# A nanobody against a Dyadobacter DNA polymerase beta domain protein

A site that mixes exposed hydrocarbon with charged groups asks a binder to cover the first while finding partners for the second. Such a site, on the DNA polymerase beta domain protein region from Dyadobacter, was the target of a 123-residue nanobody. All structures and outcomes described here were computed, and none was confirmed by experiment.

Target sequence: MDLPEHVLRGIETGRKEIASGRFMTLDEFRKRISGIDEQPTRVLDALRKSKESLFSRYPLNSMALFGSYARNEARFDSDVDIIVEFSEPVGFEFVDLMIELEEILGRKVDLVSRRGVRPELLPIIERDEIYI

Starting nanobody: QVQLQESGGGLVQAGGSLRLSCAASGQIDSSYNIGWFRQAPGKEREFVALIRLSDGITYYADSVQGRFTISRDNAETTVYLQMNSLKPEDTAVYYCAANELYFTRNESKYDYWGQGTQVTVSS

Predicted structure:
């Protein structure tokens, strides 16, 4: 039986951690090779629980999950891809939001501002968007 | 296509300063993010700093925060990395890189890379 590519990548990542002297539980290993089915739900739940607070403190019109987490294809080491629309231009609030999202999610976040996206790239993002 | 060329590397004593330049040309505009990465011999390449060209916001690795400053020249498409209080552990090949979409430290998201410039900090 041929293993799916994402499973093979998970096995290789696990081998690297063992070689570095880091050990994992059997449950951790099983989740890594299975593609961890609950991470997208956990990410969405955390974002939705934080939505009212975030939208009251940042000038946000919308926030959506996209990329591998939205497609339920995220791996152990996947960054969470989030696209936002601001109601007005922002400065360092963009970085503050990125850091706060990372604290909420416990994972690195790749934050995209919708206004900055070149039109030819929007269909790629919009195909998989899950709004919160 | 985007072309990136680093310059300004060299040999400097510990505690000294260097200013690296990343000259960008081709189909680059303010929609891009420019990052600096570095790779010491025998180590993986690591994030150093990034700047979003549209509004100049920046982000730094913890190891360089307060010592390095990323900036840009609004008259030209050149990004700078001012490196102060240099330490021997800053010795590396420094690369600039560009991506159109992500404000990110993740090198795999960067599509265009310079050839690198060597920085050597002697003790």

Residues are numbered sequentially along each chain, without an antibody numbering scheme. The target offered a nonpolar helical surface around Phe94, Val95 and Met98, and more hydrocarbon at Phe66, Val112, Val117 and Ile125. Its charged groups included Asp79, Asp81, Glu102, Asp110, Lys108 and Arg118. The nanobody met these mainly through CDR3, with help from CDR2 and CDR1. Each round made replacements in the best design so far.

1. Leu101 to Phe and Arg105 to Tyr were made together in CDR3. The leucine had rested against target Val112, Val117 and Ile125, while the arginine had formed a salt bridge with target Glu102 and lain beside Lys108. The change was predicted to hurt binding severely and was dropped. The variant could not be placed reliably on the target. Crowding by the phenyl ring or loss of the ion pair could have been responsible.

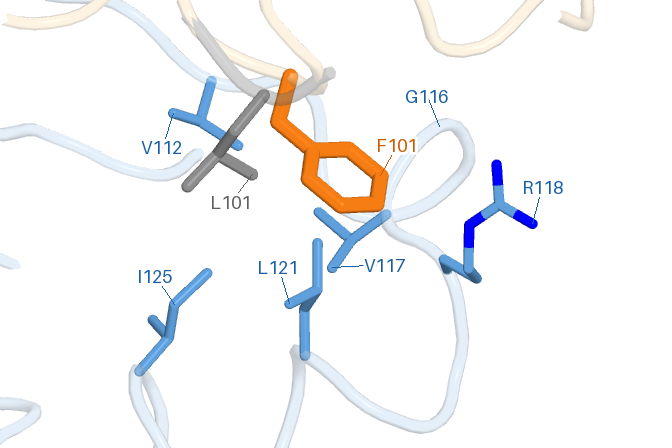
Leu101 to Phe, laid onto the earlier pose near target Val112, Val117 and Ile125, with the old side chain gray, the new one orange and target residues blue. These views use one predicted model apiece and draw its polar contacts as dashes; the text follows the consensus of the predictions, so the two can differ.

2. Phe103 to Lys was paired with Lys109 to Leu, both in CDR3. The phenylalanine had covered target Phe94, Val95 and Met98 and shared a backbone hydrogen bond with Leu111. The original lysine had bridged target Asp81 and Asp110. The variant was expected to lose much of its affinity and was set aside. No dependable arrangement emerged, plausibly because charge now faced hydrocarbon and hydrocarbon faced charge.

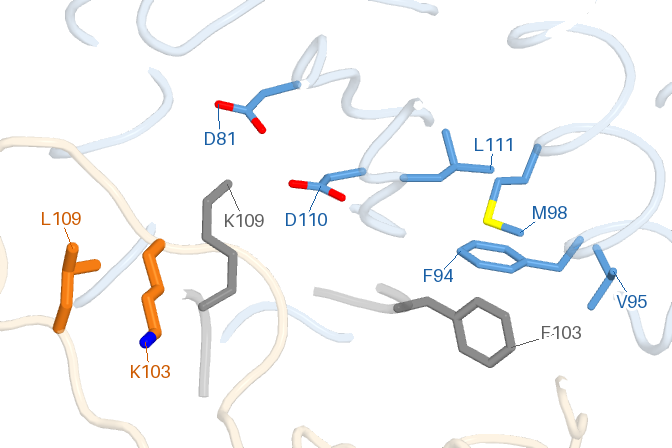
Phe103 to Lys and Lys109 to Leu, laid onto the earlier pose, with target Asp81, Phe94, Val95, Met98 and Asp110.

3. Thr104 to Ser accompanied Lys109 to Gln in CDR3. The threonine had touched and hydrogen-bonded to target Asp110, one of the lysine's acidic partners. The computed verdict was strongly unfavorable, and the starting design stayed. The new contacts were uncertain. Serine keeps a hydroxyl whereas glutamine gives up a charge, so the lysine replacement seemed the likelier cause.

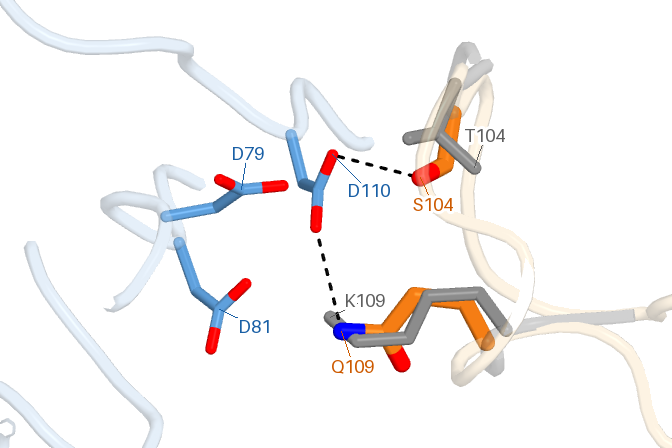
Thr104 to Ser and Lys109 to Gln beside target Asp79, Asp81 and Asp110.

4. Arg52 to Thr and Thr58 to Gly altered CDR2. The arginine had leaned on target Phe94, and Thr58 had only grazed target Phe92 and Val95. Binding was expected to decrease, and neither replacement was kept. Thr52 made no persistent contact, Gly58 merely brushed Val95, and binder Asp29 lost its salt bridge to target Arg118. Less cover over Phe94 or a looser loop may have contributed.

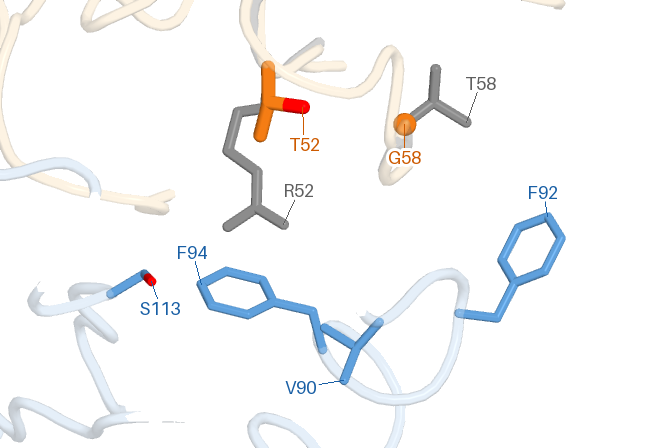
Arg52 to Thr and Thr58 to Gly with target Val90, Phe92, Phe94 and Ser113.

5. Arg105 to Asp reversed the charge of the residue that had paired with target Glu102 while lying near the positive Lys108. This replacement was predicted to weaken binding greatly and was discarded. No trustworthy complex was obtained. An acid facing Glu102 would turn attraction into repulsion, which probably outweighed any benefit near Lys108.

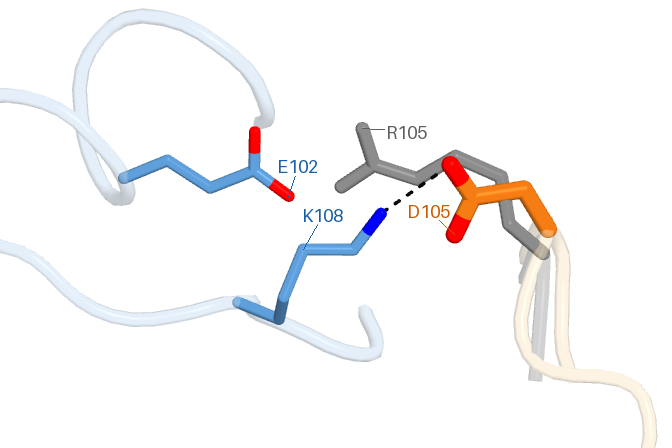
Arg105 to Asp with target Glu102 and Lys108.

6. Glu100 to Asp and Phe103 to Tyr were combined in CDR3. The glutamate had formed a salt bridge with target Arg118 and touched Leu121, and the phenylalanine had lain on target Phe94, Val95 and Met98. The variant gained predicted affinity and became the best design so far. Asp100 kept the salt bridge but left Leu121, while Tyr103 kept the ring contacts and the backbone bond to target Leu111. Binder Arg105 also no longer lay against target Lys108. A less flexible acid, a larger ring or reduced repulsion might have helped, but neither replacement could be credited alone.

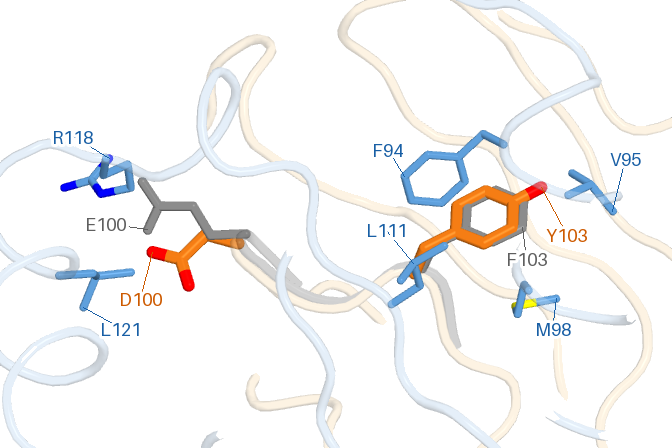
Glu100 to Asp and Phe103 to Tyr with target Phe94, Val95, Met98, Arg118 and Leu121.

7. Arg105 to His was made in the design now carrying Asp100 and Tyr103, where the arginine still paired with target Glu102. The prediction was strongly unfavorable, so arginine remained. The variant's position on the target was unresolved. Histidine is shorter and mostly uncharged at neutral pH, and it presumably could not sustain the ion pair.

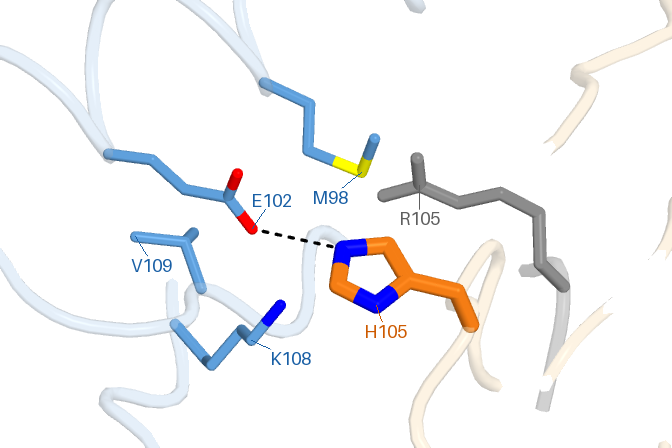
Arg105 to His among target Met98, Glu102, Lys108 and Val109.

8. Ile57 to Leu in CDR2 came with Asn106 to His in CDR3. The isoleucine had contacted target Gly91 and Phe94, and the asparagine had hydrogen-bonded to target Asp79. Binding was expected to fall below that of the best design so far, and the pair was dropped. Leu57 lay against target Phe92, Phe94 and Val95. His106 touched target Asp79 and Lys108 without the hydrogen bond, and binder Lys109 gained close contact with target Asp110. The missing bond or leucine's different shape may have outweighed the new contacts.

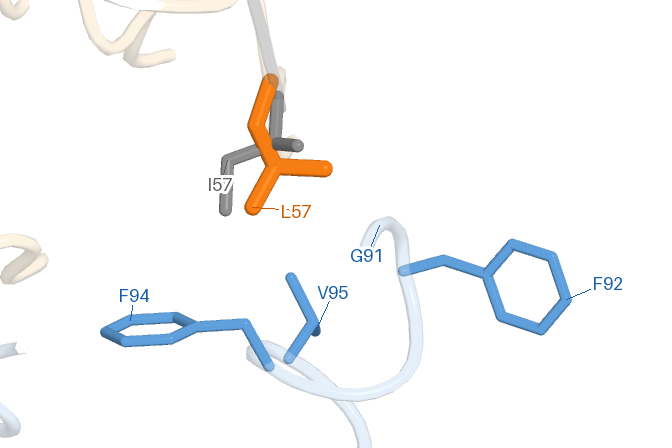
Ile57 to Leu with target Gly91, Phe92, Phe94 and Val95.

9. Tyr103 to Ile exchanged the ring lying on target Phe94, Val95 and Met98 for a branched aliphatic group. The replacement was modelled as highly damaging to binding and was not kept. Its contacts could not be assigned with confidence. Nonpolar character alone was apparently insufficient, perhaps because isoleucine lacks the reach and broad face of a ring.

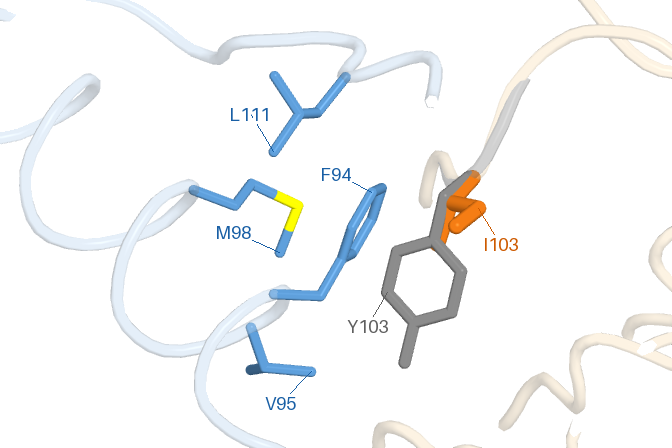
Tyr103 to Ile, laid onto the earlier pose, with target Phe94, Val95, Met98 and Leu111.

10. Tyr103 to Arg replaced the same ring, at the residue whose backbone had bonded to target Leu111. The variant was predicted to lose a great deal of affinity, and tyrosine stayed. The nanobody adopted a different pose, in which Arg103 formed a salt bridge with target Asp96. The charge seemed ill suited to the nonpolar patch, and the new ion pair apparently did not compensate for the original fit.

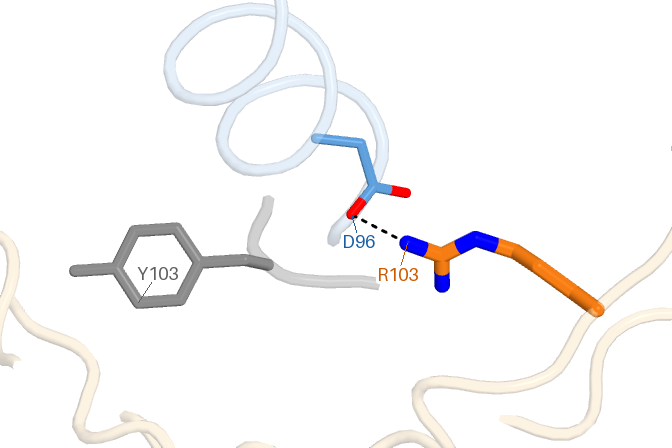
Tyr103 to Arg with target Asp96, the earlier binder laid onto the variant's pose.

11. Arg52 to Trp put an indole where the CDR2 arginine had rested on target Phe94. The computed effect on binding was very unfavorable, and the replacement was rejected. No reliable geometry was found. Although aromatic rings often associate, a broad, rigid indole may not have fitted a space that accepted a slender, flexible arginine.

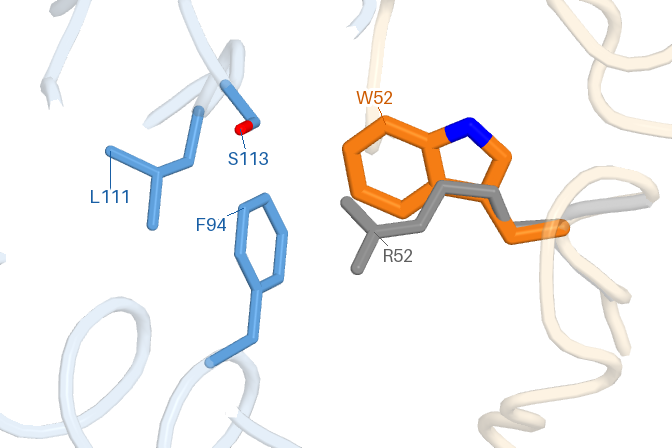
Arg52 to Trp, laid onto the earlier pose, with target Phe94, Leu111 and Ser113.

12. Ile57 to Arg changed the CDR2 side chain that had touched target Gly91 and Phe94. Binding was expected to decrease sharply, so isoleucine was retained. The modelled complex was too uncertain to interpret. A long, charged group would probably have had to shed water against this nonpolar surface for little return.

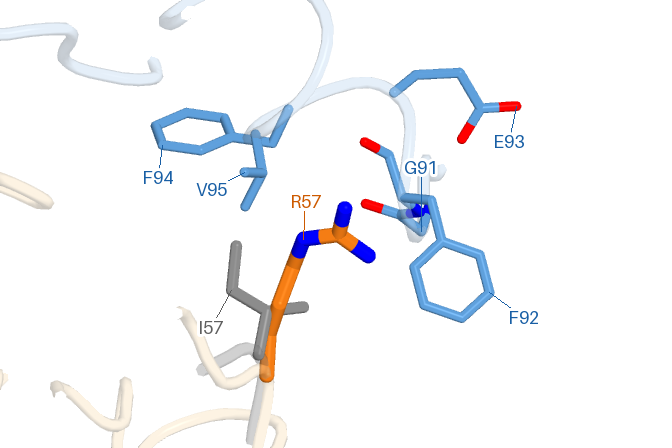
Ile57 to Arg near target Gly91, Phe92, Glu93 and Phe94.

13. Ile57 to Val and Thr104 to Ser each removed one carbon. The isoleucine had met target Gly91 and Phe94, and the threonine had hydrogen-bonded to target Asp110. The change was predicted to be roughly neutral for binding, and the best design so far stood. Val57 touched target Gly91 and Phe92, while Ser104 preserved both contact and hydrogen bond with Asp110. This tolerance of serine pointed again to the lysine replacement in round 3, although the backgrounds differed.

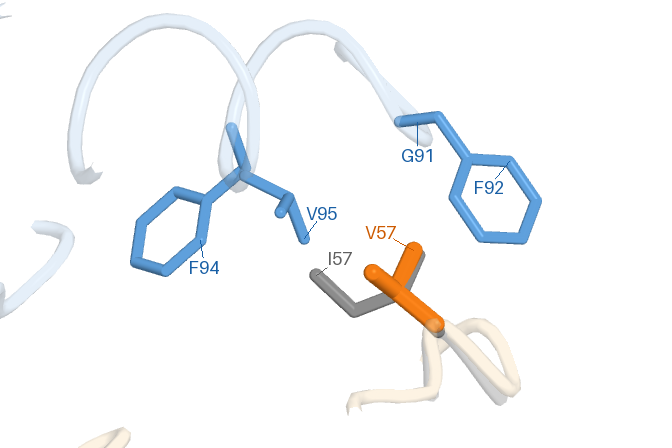
Ile57 to Val with target Gly91, Phe92, Phe94 and Val95.

14. Tyr103 to Trp enlarged the ring system that had covered target Phe94, Val95 and Met98. The variant was expected to gain affinity and became the best design so far. Trp103 met the same residues and kept the backbone hydrogen bond to target Leu111. The unchanged partners did not themselves explain the gain, but the wider indole may have buried the patch more completely.

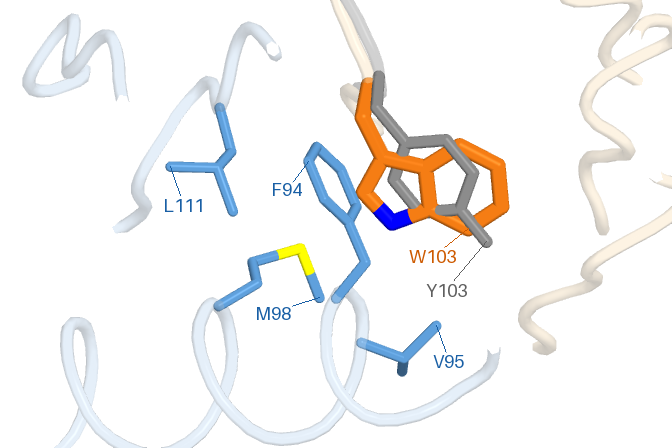
Tyr103 to Trp with target Phe94, Val95, Met98 and Leu111.

15. Arg105 to Met, made in the Trp103 design, put a long, neutral chain in place of the partner of target Glu102. The prediction was heavily unfavorable, and arginine was kept. No well-defined binding mode resulted. Together with the aspartate and histidine variants, this suggested that the position needed positive charge and that length alone was not enough.

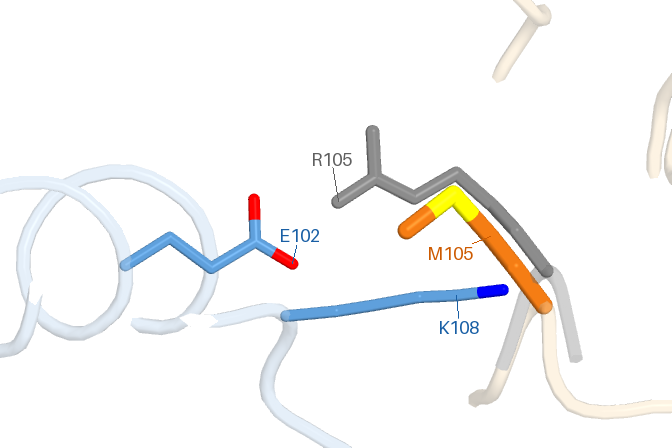
Arg105 to Met with target Glu102 and Lys108.

The best design overall came from round 14 and differed from the start by Glu100 to Asp and Phe103 to Trp. It was predicted to bind far better than the starting nanobody, and its interface was modelled with confidence.

Final nanobody: QVQLQESGGGLVQAGGSLRLSCAASGQIDSSYNIGWFRQAPGKEREFVALIRLSDGITYYADSVQGRFTISRDNAETTVYLQMNSLKPEDTAVYYCAANDLYWTRNESKYDYWGQGTQVTVSS

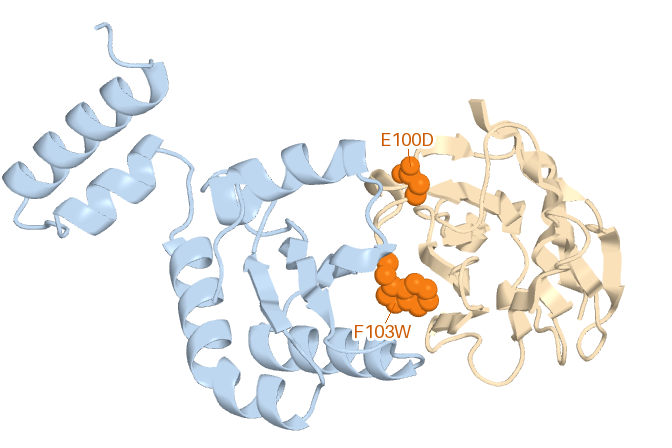
The whole final complex, with the target pale blue, the binder pale orange and the replaced side chains, Asp100 and Trp103, as orange spheres.

The predictions favored a large aromatic residue at binder position 103, covering target Phe94, Val95 and Met98, with its backbone bonded to Leu111. Tryptophan did best, while isoleucine and arginine did poorly. In CDR2 they favored a compact nonpolar residue at 57, isoleucine or perhaps valine, and the original arginine at 52. Binder Tyr59, Leu101 and Tyr102 covered further nonpolar surface, although their individual contributions were not isolated.

Among the polar contacts, the predictions favored matched charges: binder Arg105 for target Glu102, probably binder Lys109 for target Asp81 and Asp110, and binder acids at 29 and 100 for target Arg118. In the preferred design, binder Ser31, Thr104 and Asn106 added hydrogen bonds to target Arg118, Asp110 and Asp79, respectively. The changes to avoid, on this computed evidence, were placing charge at 57 or 103, putting a bulky ring at 52, and removing the positive groups that met the target's acids.